Substitutions in a nanobody directed at the response regulator PleD

Target, a sequence from the bacterial response regulator PleD: MSGRKILIIDDEEKFCRAIKKALELKTDFQVLTATEGLEGVRLAKTQKPDVVLLDVMMPGMFGTDVAEKLSDDPATSSIPIIFVTAIIKQEEVEAKNYIAGGHSFIAKPVIIDDVIKKINEVL

Starting nanobody (VHH): QVQLVESGGGLVQAGGSLRLSCAASGSISNAFLVGWYRQAPGKQRELVAAIIIRDYLYYADSVKGRFTLSRDNAKNTVYLQMNSLKPEDTAVYYCNVFLPRRYWGQGTQVTVSS

The two are predicted to dock like this:
């Protein structure tokens, strides 16, 4: 689907830039980035992305706190969230088909084709 | 729906210890996050300690080495052992579980006097 809008919320600025560049090279996605949780919540509300890629471990505001804010606001509650985290290994995600608490995950370090695939699965 | 009931808060002198308990009304073994937040007056709520995605243990820098998080899966209970308490640990402590959605306990007051 062309023109889909993806918001990346991750405190690692270099990671945000790398994923944005890689997605824009391989897809027609419009990619927005935020390096702070509250900025991410604000962008989700104002820009209404089709998918949020959300880091779990962020200083000041964890991804679970961001996810709660998005879920509690009717303006953003329907937006699919994919968590991106170094806490789990990619083989754990693939082998067990495990979804902690019913959430979708991508393990760091990411492979961009897996990111694209996961985005298309939640759209 | 999961109900969370905290206990173990109170008043304690600096250097003392408290053990907080959080009893869940249902299974929390598959939760994204199980742990404790705290909120001091006039401050933002902060994550103190958590078990994240199976068995990853997180502790805030301010409590590392002093606080220990544990759980008893048979009792659906999470514990926070707080040692070497400081006045700056004074806050309301909230049990938190993040499953498909987030559940909060009512909070328990911890007051550390100097």
């Amino acid at each position: 689907m062309s023109g889909r809008k993806i918001l990346i919320i991750d405190d690692e600025e270099k990671f945000c830039r790398a994923i944005k560049k890689a997605l824009e090279l391989k897809t027609d996605f419009q990619v927005l980035t935020a390096t702070e949780g509250l900025e991410g919540v604000r962008l989700a509300k104002t820009q209404k992305p089709d998918v949020v890629l959300l880091d779990v471990m962020m200083p000041g505001m964890f991804g679970t706190d961001v996810a709660e804010k998005l879920s509690d606001d009717p303006a953003t509650s329907s937006i699919p969230i994919i968590f991106v985290t170094a806490i789990i290994k990619q083989e754990e995600v693939e082998a067990k088909n495990y979804i902690a608490g019913g959430h979708s995950f991508i393990a760091k370090p990411v492979i961009i084709d897996d990111v694209i695939k996961k985005i298309n699965e939640v759209l | 729906q999961v109900q969370l009931v905290e206990s173990g808060g109170g008043l304690v002198q600096a250097g003392g210890s408290l053990r907080l308990s959080c009893a869940a009304s249902g299974s929390i073994s598959n939760a994204f996050l199980v742990g404790w937040y705290r909120q001091a007056p006039g401050k933002q709520r902060e994550l103190v300690a958590a078990i994240i995605i199976r068995d990853y243990l997180y502790y805030a820098d301010s409590v590392k080495g002093r606080f220990t998080l544990s759980r008893d899966n048979a009792k659906n209970t999470v514990y926070l052992q707080m040692n070497s308490l400081k006045p700056e640990d004074t806050a309301v402590y909230y049990c938190n579980v993040f499953l498909p959605r987030r559940y909060w306990g009512q909070g328990t007051q911890v007051t550390v006097s100097s």

All structures and binding outcomes here came from computation, and none was measured. Numbering runs sequentially along each chain, without an antibody scheme.

The site had a largely hydrophobic surface formed by target Val56, Met57, Phe62, Phe83, Ile87, Ile88 and Phe105, against which the nanobody laid Phe32 of CDR1 and Ile52, Ile53, Tyr56 and Tyr58 of CDR2. A target helix presented Thr64, Asp65 and Glu68 to CDR3 and the framework, while a target loop offered hydrogen bonds at Gly101 and His103. Each candidate was made from, and compared with, the best design so far, called the template.

Candidate 1. I53F + Y58I against the starting template: a large advantage to the template in predicted binding. Binder Ile53 had rested on target Ile87, Ile88 and Phe105, and binder Tyr58 on target Met57 and Phe62. The variant could not be placed reliably, so either the added bulk at 53 or the missing ring at 58 could have been responsible.

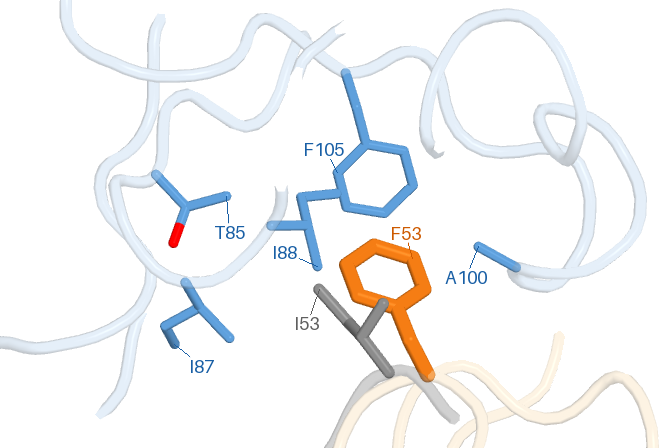
I53F beside target Ile87, Ile88 and Phe105, with the old side chain gray, the new one orange and target residues blue. Throughout, dashed lines are the polar contacts of just the one model drawn; a bond that most other predictions lack is treated as absent in the text.

Candidate 2. With A31F + F98Y, predicted affinity rose. Binder Ala31 had made no steady contact, whereas Phe31 grazed target Ala100 and Gly101. Binder Tyr98 kept a ring against target Thr64 and His103, though it lacked the Ala67 contact in this model. Binder Arg54 also no longer sat near the like-charged target Lys96. Neither substitution could be credited alone, and both entered the template.

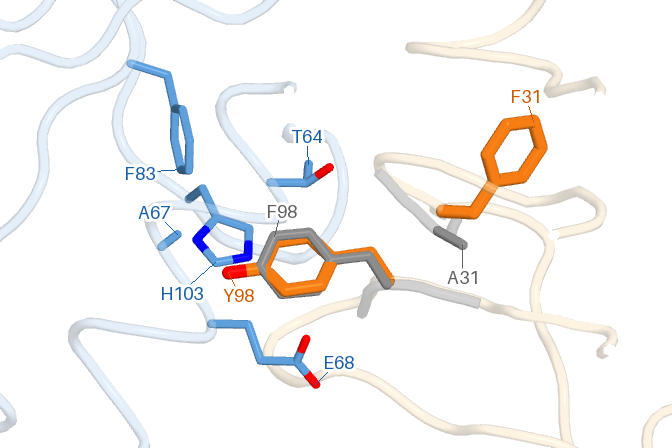
F98Y + A31F, with target Thr64, Ala67 and His103.

Candidate 3. All told, the L99E variant was predicted to bind more weakly. Binder Leu99 had made a backbone hydrogen bond to target His103; Glu99 lay against target Gly101 instead, and binder Ile53 lost contact with target Ala100. The new side chain probably shifted the main chain of CDR3, which would explain the loss of a backbone interaction.

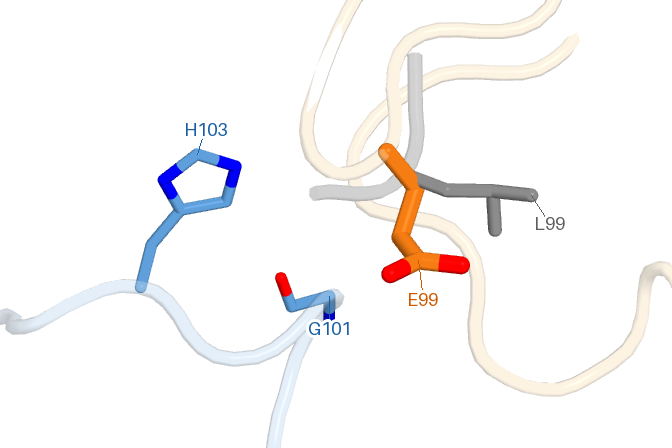
L99E beside target Gly101 and His103.

Candidate 4. I53L + Y98L against the template: predicted binding strongly favored the template. Binder Leu53 still reached target Ile87, Ile88 and Phe105, but not Ala100. Binder Leu98 retained target Thr64 while losing His103, and binder Tyr37 no longer leaned on target Asp65. Both new residues were hydrophobic, so the loss suggested that shape mattered at one or both positions.

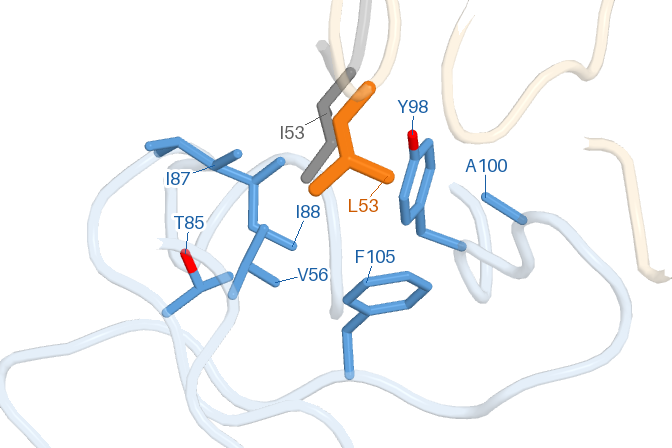
I53L among target Ile87, Ile88, Ala100 and Phe105.

Candidate 5. The binder was modified by F32Y + R54Q, and its predicted affinity fell sharply. Binder Phe32 had nestled among target Val56, Thr64, Phe83, Ala100, His103 and Phe105, while binder Arg54 had formed a salt bridge with target Glu92 and touched the target's Tyr98. No dependable complex emerged. Burying a hydroxyl and removing a charge pair were both plausible costs.

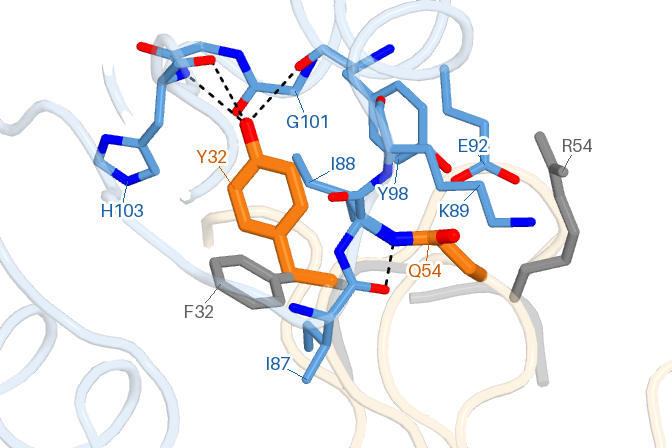
F32Y + R54Q, with target Glu92, Tyr98 and His103.

Candidate 6. Overall, the N30I + R54F variant bound more weakly in the prediction. The main-chain hydrogen bond between binder Asn30 and target Gly101 gave way to glancing contacts. Binder Phe54 traded the salt bridge with target Glu92 for packing against target Lys96, Ile99 and Ala100. A new salt bridge from binder Asp55 to target Lys96 was apparently too little compensation.

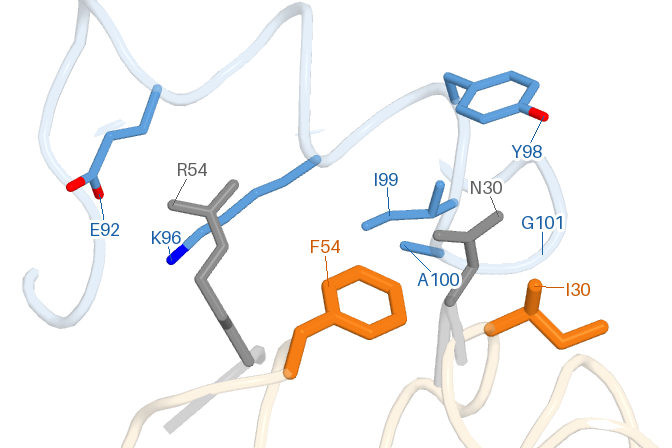
R54F + N30I, with target Glu92, Lys96, Ile99 and Gly101.

Candidate 7. Y56F + Y98L against the template: a wide margin for the template in computed binding. Binder Tyr56 had covered target Met57 and Ile87, and binder Tyr98 target Thr64 and His103. The variant had no trustworthy placement. Its sharing Y98L with candidate 4 cast suspicion on the loss of that ring, although neither candidate isolated it.

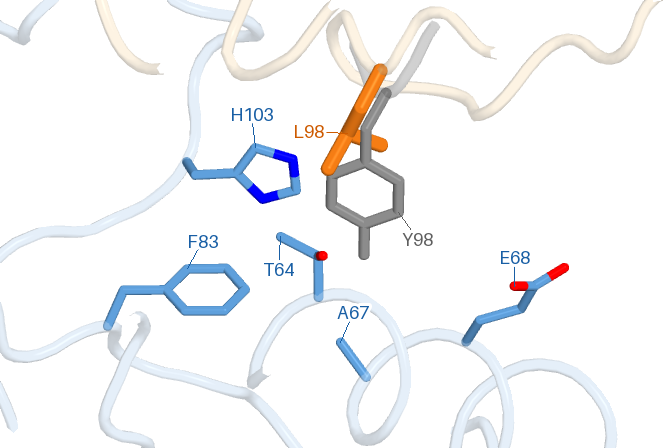
Y98L beside target Thr64, Ala67 and His103.

Candidate 8. When F31V was introduced, predicted affinity fell. Binder Val31 brushed target Ala100 but no longer reached Gly101, and binder Asn30 lost its main-chain hydrogen bond to that glycine. Binder Ile53 also parted from target Ala100. Despite its light contact, the phenylalanine may have helped to hold CDR1 against the target loop.

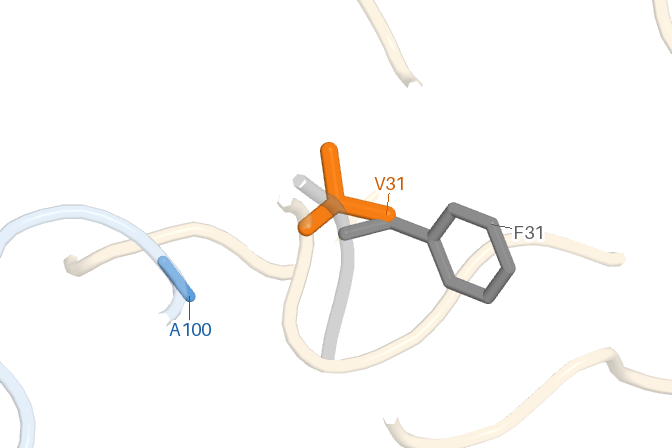
F31V beside target Ala100.

Candidate 9. The Y98V variant was predicted to bind far more weakly. The ring that had lain against target Thr64 and His103 was gone, and no convincing complex was obtained. This time binder position 98 had changed alone, and the likely reading was that a short, branched side chain could not span the space the ring had filled.

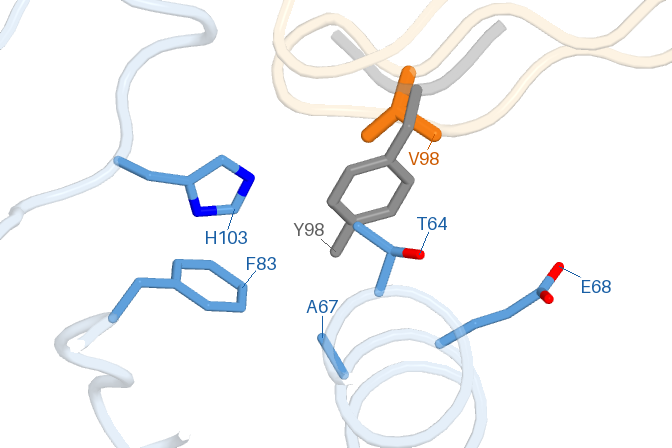
Y98V, with target Thr64, Ala67 and His103.

Candidate 10. F32I + I53M against the template: the template led by far in predicted binding. Binder Ile32 kept most of the phenylalanine's partners but lost target Val56. Binder Met53 gave up target Ala100 and reached target Thr85 and Tyr98. Elsewhere, binder Leu99 lost its hydrogen bond to target His103, and binder Tyr37 its packing against target Asp65, suggesting that the nanobody sat less well as a whole.

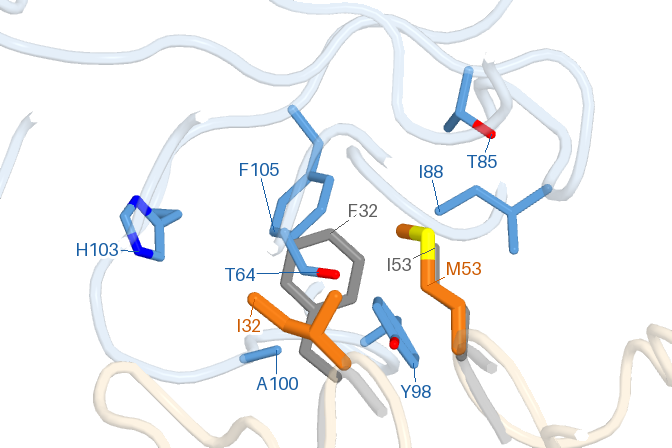
F32I + I53M among target Thr64, Thr85, Tyr98 and Phe105.

Candidate 11. With F32L + Y58W, computed affinity rose. Binder Leu32 stayed against target Thr64, Phe83, His103 and Phe105 while losing Val56 and Ala100, and binder Trp58 covered target Met57 and Phe62 as the tyrosine had. The contacts alone did not explain the gain, though the broader indole may have fitted the methionine and aromatic ring better. Both substitutions were carried forward.

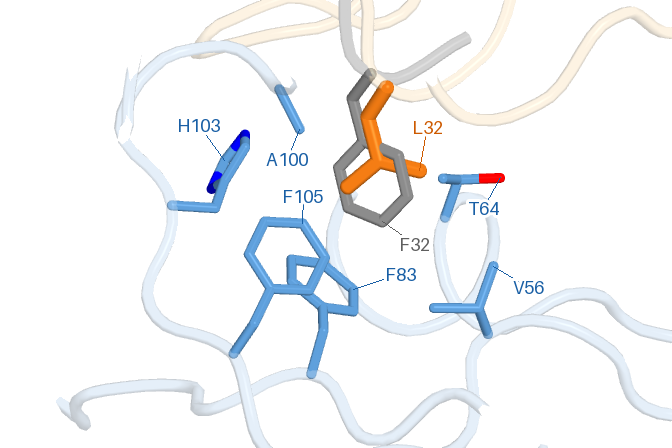
F32L among target Val56, Thr64, Phe83, His103 and Phe105.

Candidate 12. All told, the I53Y variant was expected to bind much more weakly. Binder Tyr53 kept target Ile88 and Phe105 but exchanged Ile87 for Ala100. The hydrogen bond from binder Leu99 to target His103 disappeared, as did the packing of binder Tyr37 against target Asp65. The ring was probably too large for this hydrophobic recess and disturbed the surrounding interface.

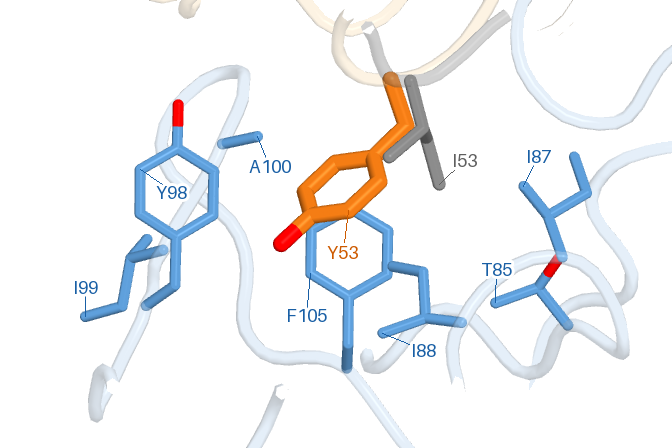
I53Y among target Ile87, Ile88, Ala100 and Phe105.

Candidate 13. Y56F + R102V against the template: advantage to the template in modelled binding. Binder Phe56 preserved the contacts with target Met57 and Ile87. Binder Arg102, however, had formed salt bridges with target Asp65 and Glu68 and a hydrogen bond to the Thr64 backbone, whereas valine merely rested against Glu68. Removing the positive charge from this acidic helix seemed the likelier cost, though it was not tested alone.

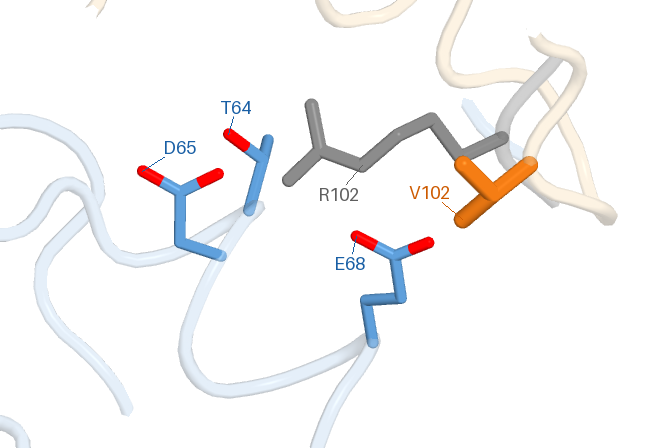
R102V beside target Thr64, Asp65 and Glu68.

Candidate 14. The binder was modified by P100E, and its predicted affinity rose. Like the proline, binder Glu100 only skimmed target Gly101 and His103, and binder Leu32 lost its contact with that histidine. Nothing in these contacts accounted for the improvement; a freer CDR3 backbone or the added charge might have contributed. P100E joined the template.

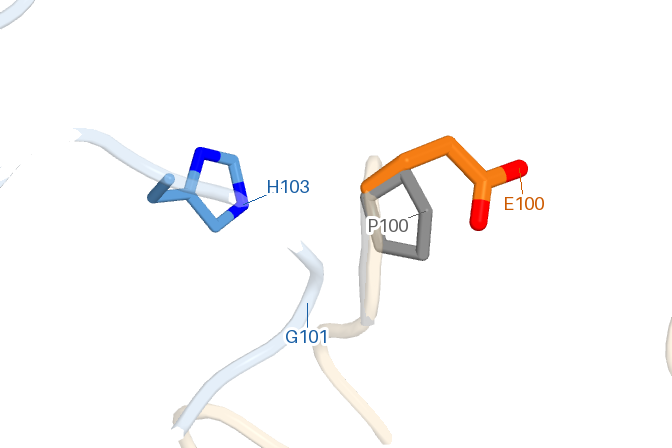
P100E beside target Gly101 and His103.

Candidate 15. The Y56G variant bound far more weakly in the computation. Binder Tyr56 had spanned target Met57 and Ile87, while glycine scarcely reached Ile87. Binder Ile53 also lost target Ile87, binder Tyr98 lost target Ala67, and binder Trp104 lost its hydrogen bond to target Glu68. The ring appeared both to cover hydrophobic surface and to steady the wider interface.

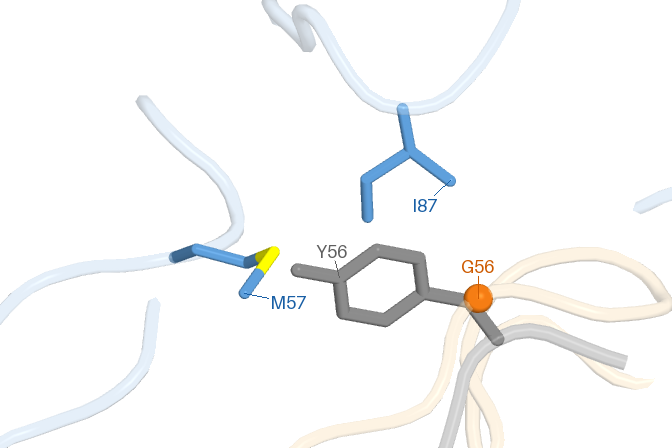
Y56G beside target Met57 and Ile87.

Candidate 16. L32I + I52W against the template: predicted binding favored the template. Binder Trp52 added target Val56 and Thr64 to the isoleucine's partners, Met57, Phe62 and Ile87, while binder Ile32 exchanged target Thr64 for His103. Binder Glu100 gained a backbone hydrogen bond to that histidine, but binder Leu33 lost target Phe62 and Thr64. The indole may have won its contacts at a neighbor's expense.

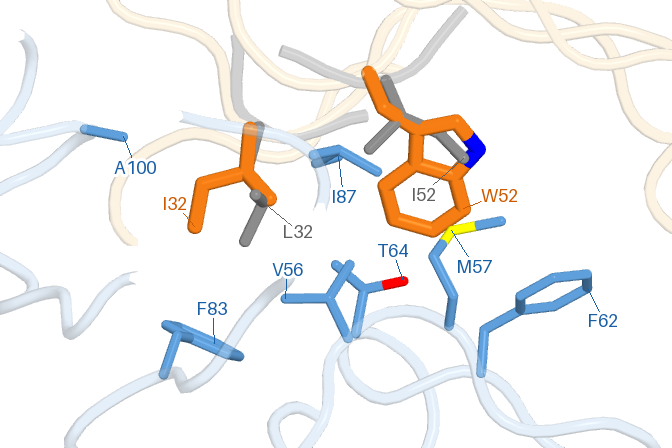
L32I + I52W among target Val56, Phe62, Thr64 and Phe83.

Candidate 17. With L32N + I53T, expected affinity dropped steeply. Binder Leu32 had lain against target Thr64, Phe83, Ala100 and Phe105, and binder Ile53 against target Ile87, Ile88 and Phe105. The variant found no reliable binding geometry. Polar groups here would presumably have had to shed water with few hydrogen bonds in return.

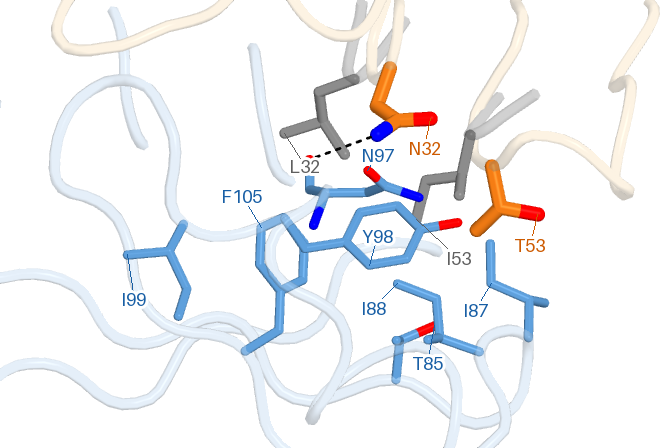
L32N + I53T, with target Ile87, Ile88 and Phe105.

Candidate 18. Overall, the Y98N variant was predicted to bind far more weakly. Binder Tyr98 had contacted target Thr64, Ala67 and His103, but asparagine only brushed Thr64. Binder Leu33 and Tyr37 lost packing against target Phe62 and Asp65, respectively, and binder Leu99 lost its hydrogen bond to target His103. As with valine, the result pointed to a need for a large ring.

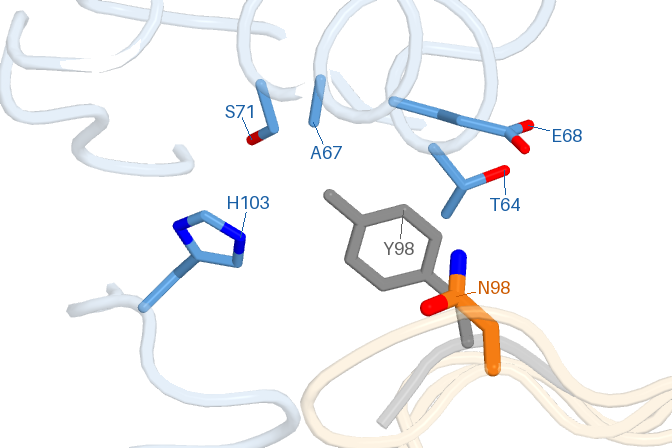
Y98N beside target Thr64, Ala67 and His103.

Candidate 19. W58Y + E100P against the template: a large predicted advantage to the template. Both substitutions restored starting residues. Binder Tyr58 held target Phe62 but lost Met57, and binder Pro100 settled against target Gly101. The result agreed with the benefit of glutamate in candidate 14 and hinted that the tryptophan helped too, without separating their shares.

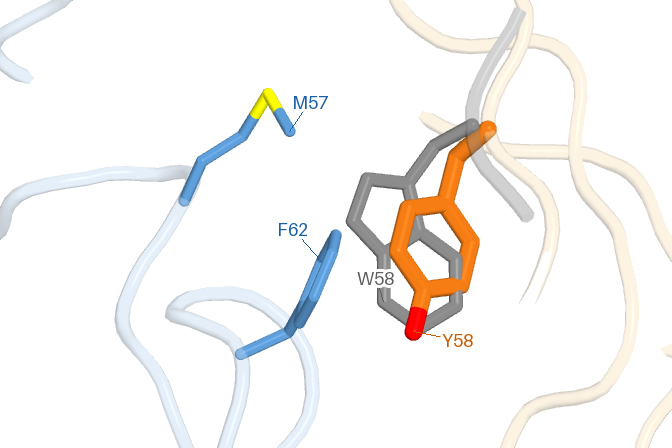
W58Y beside target Met57 and Phe62.

The best design was candidate 14, carrying A31F + F32L + Y58W + F98Y + P100E. It was predicted to bind far better than the starting nanobody, and its interface was modelled with confidence.

Final nanobody: QVQLVESGGGLVQAGGSLRLSCAASGSISNFLLVGWYRQAPGKQRELVAAIIIRDYLWYADSVKGRFTLSRDNAKNTVYLQMNSLKPEDTAVYYCNVYLERRYWGQGTQVTVSS

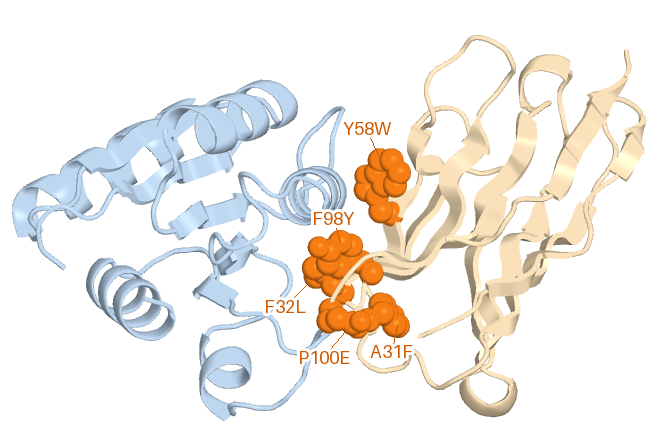
The final complex, with the target pale blue, the binder pale orange and side chains that differ from the start as orange spheres.

The predictions favored a binder that covered the target's hydrophobic surface with closely fitting side chains. Binder Leu32 lay against target Phe83 and Phe105, and binder Ile53 against target Ile87, Ile88 and Phe105. Binder Ile52, with rings at 56 and 58, covered the patch formed by target Met57, Phe62 and Ile87, the best design having tryptophan at 58. Binder position 98 called for an aromatic ring against target Thr64 and His103.

Around that core, the favored designs matched the target's acidic residues, with binder Arg102 at Asp65 and Glu68, binder Arg54 at Glu92, and hydrogen bonds from framework Tyr37 and Trp104. They also kept backbone hydrogen bonds from binder Asn30 and Leu99 to target Gly101 and His103. At the binder's edge, phenylalanine was preferred to valine at 31 and glutamate to proline at 100. The clearest things to avoid were small residues at 98, glycine at 56, tyrosine at 53 and glutamate at 99. Polar residues at 32, other replacements of Ile53 and removal of either arginine also fared poorly in the predictions, though only ever alongside a second substitution.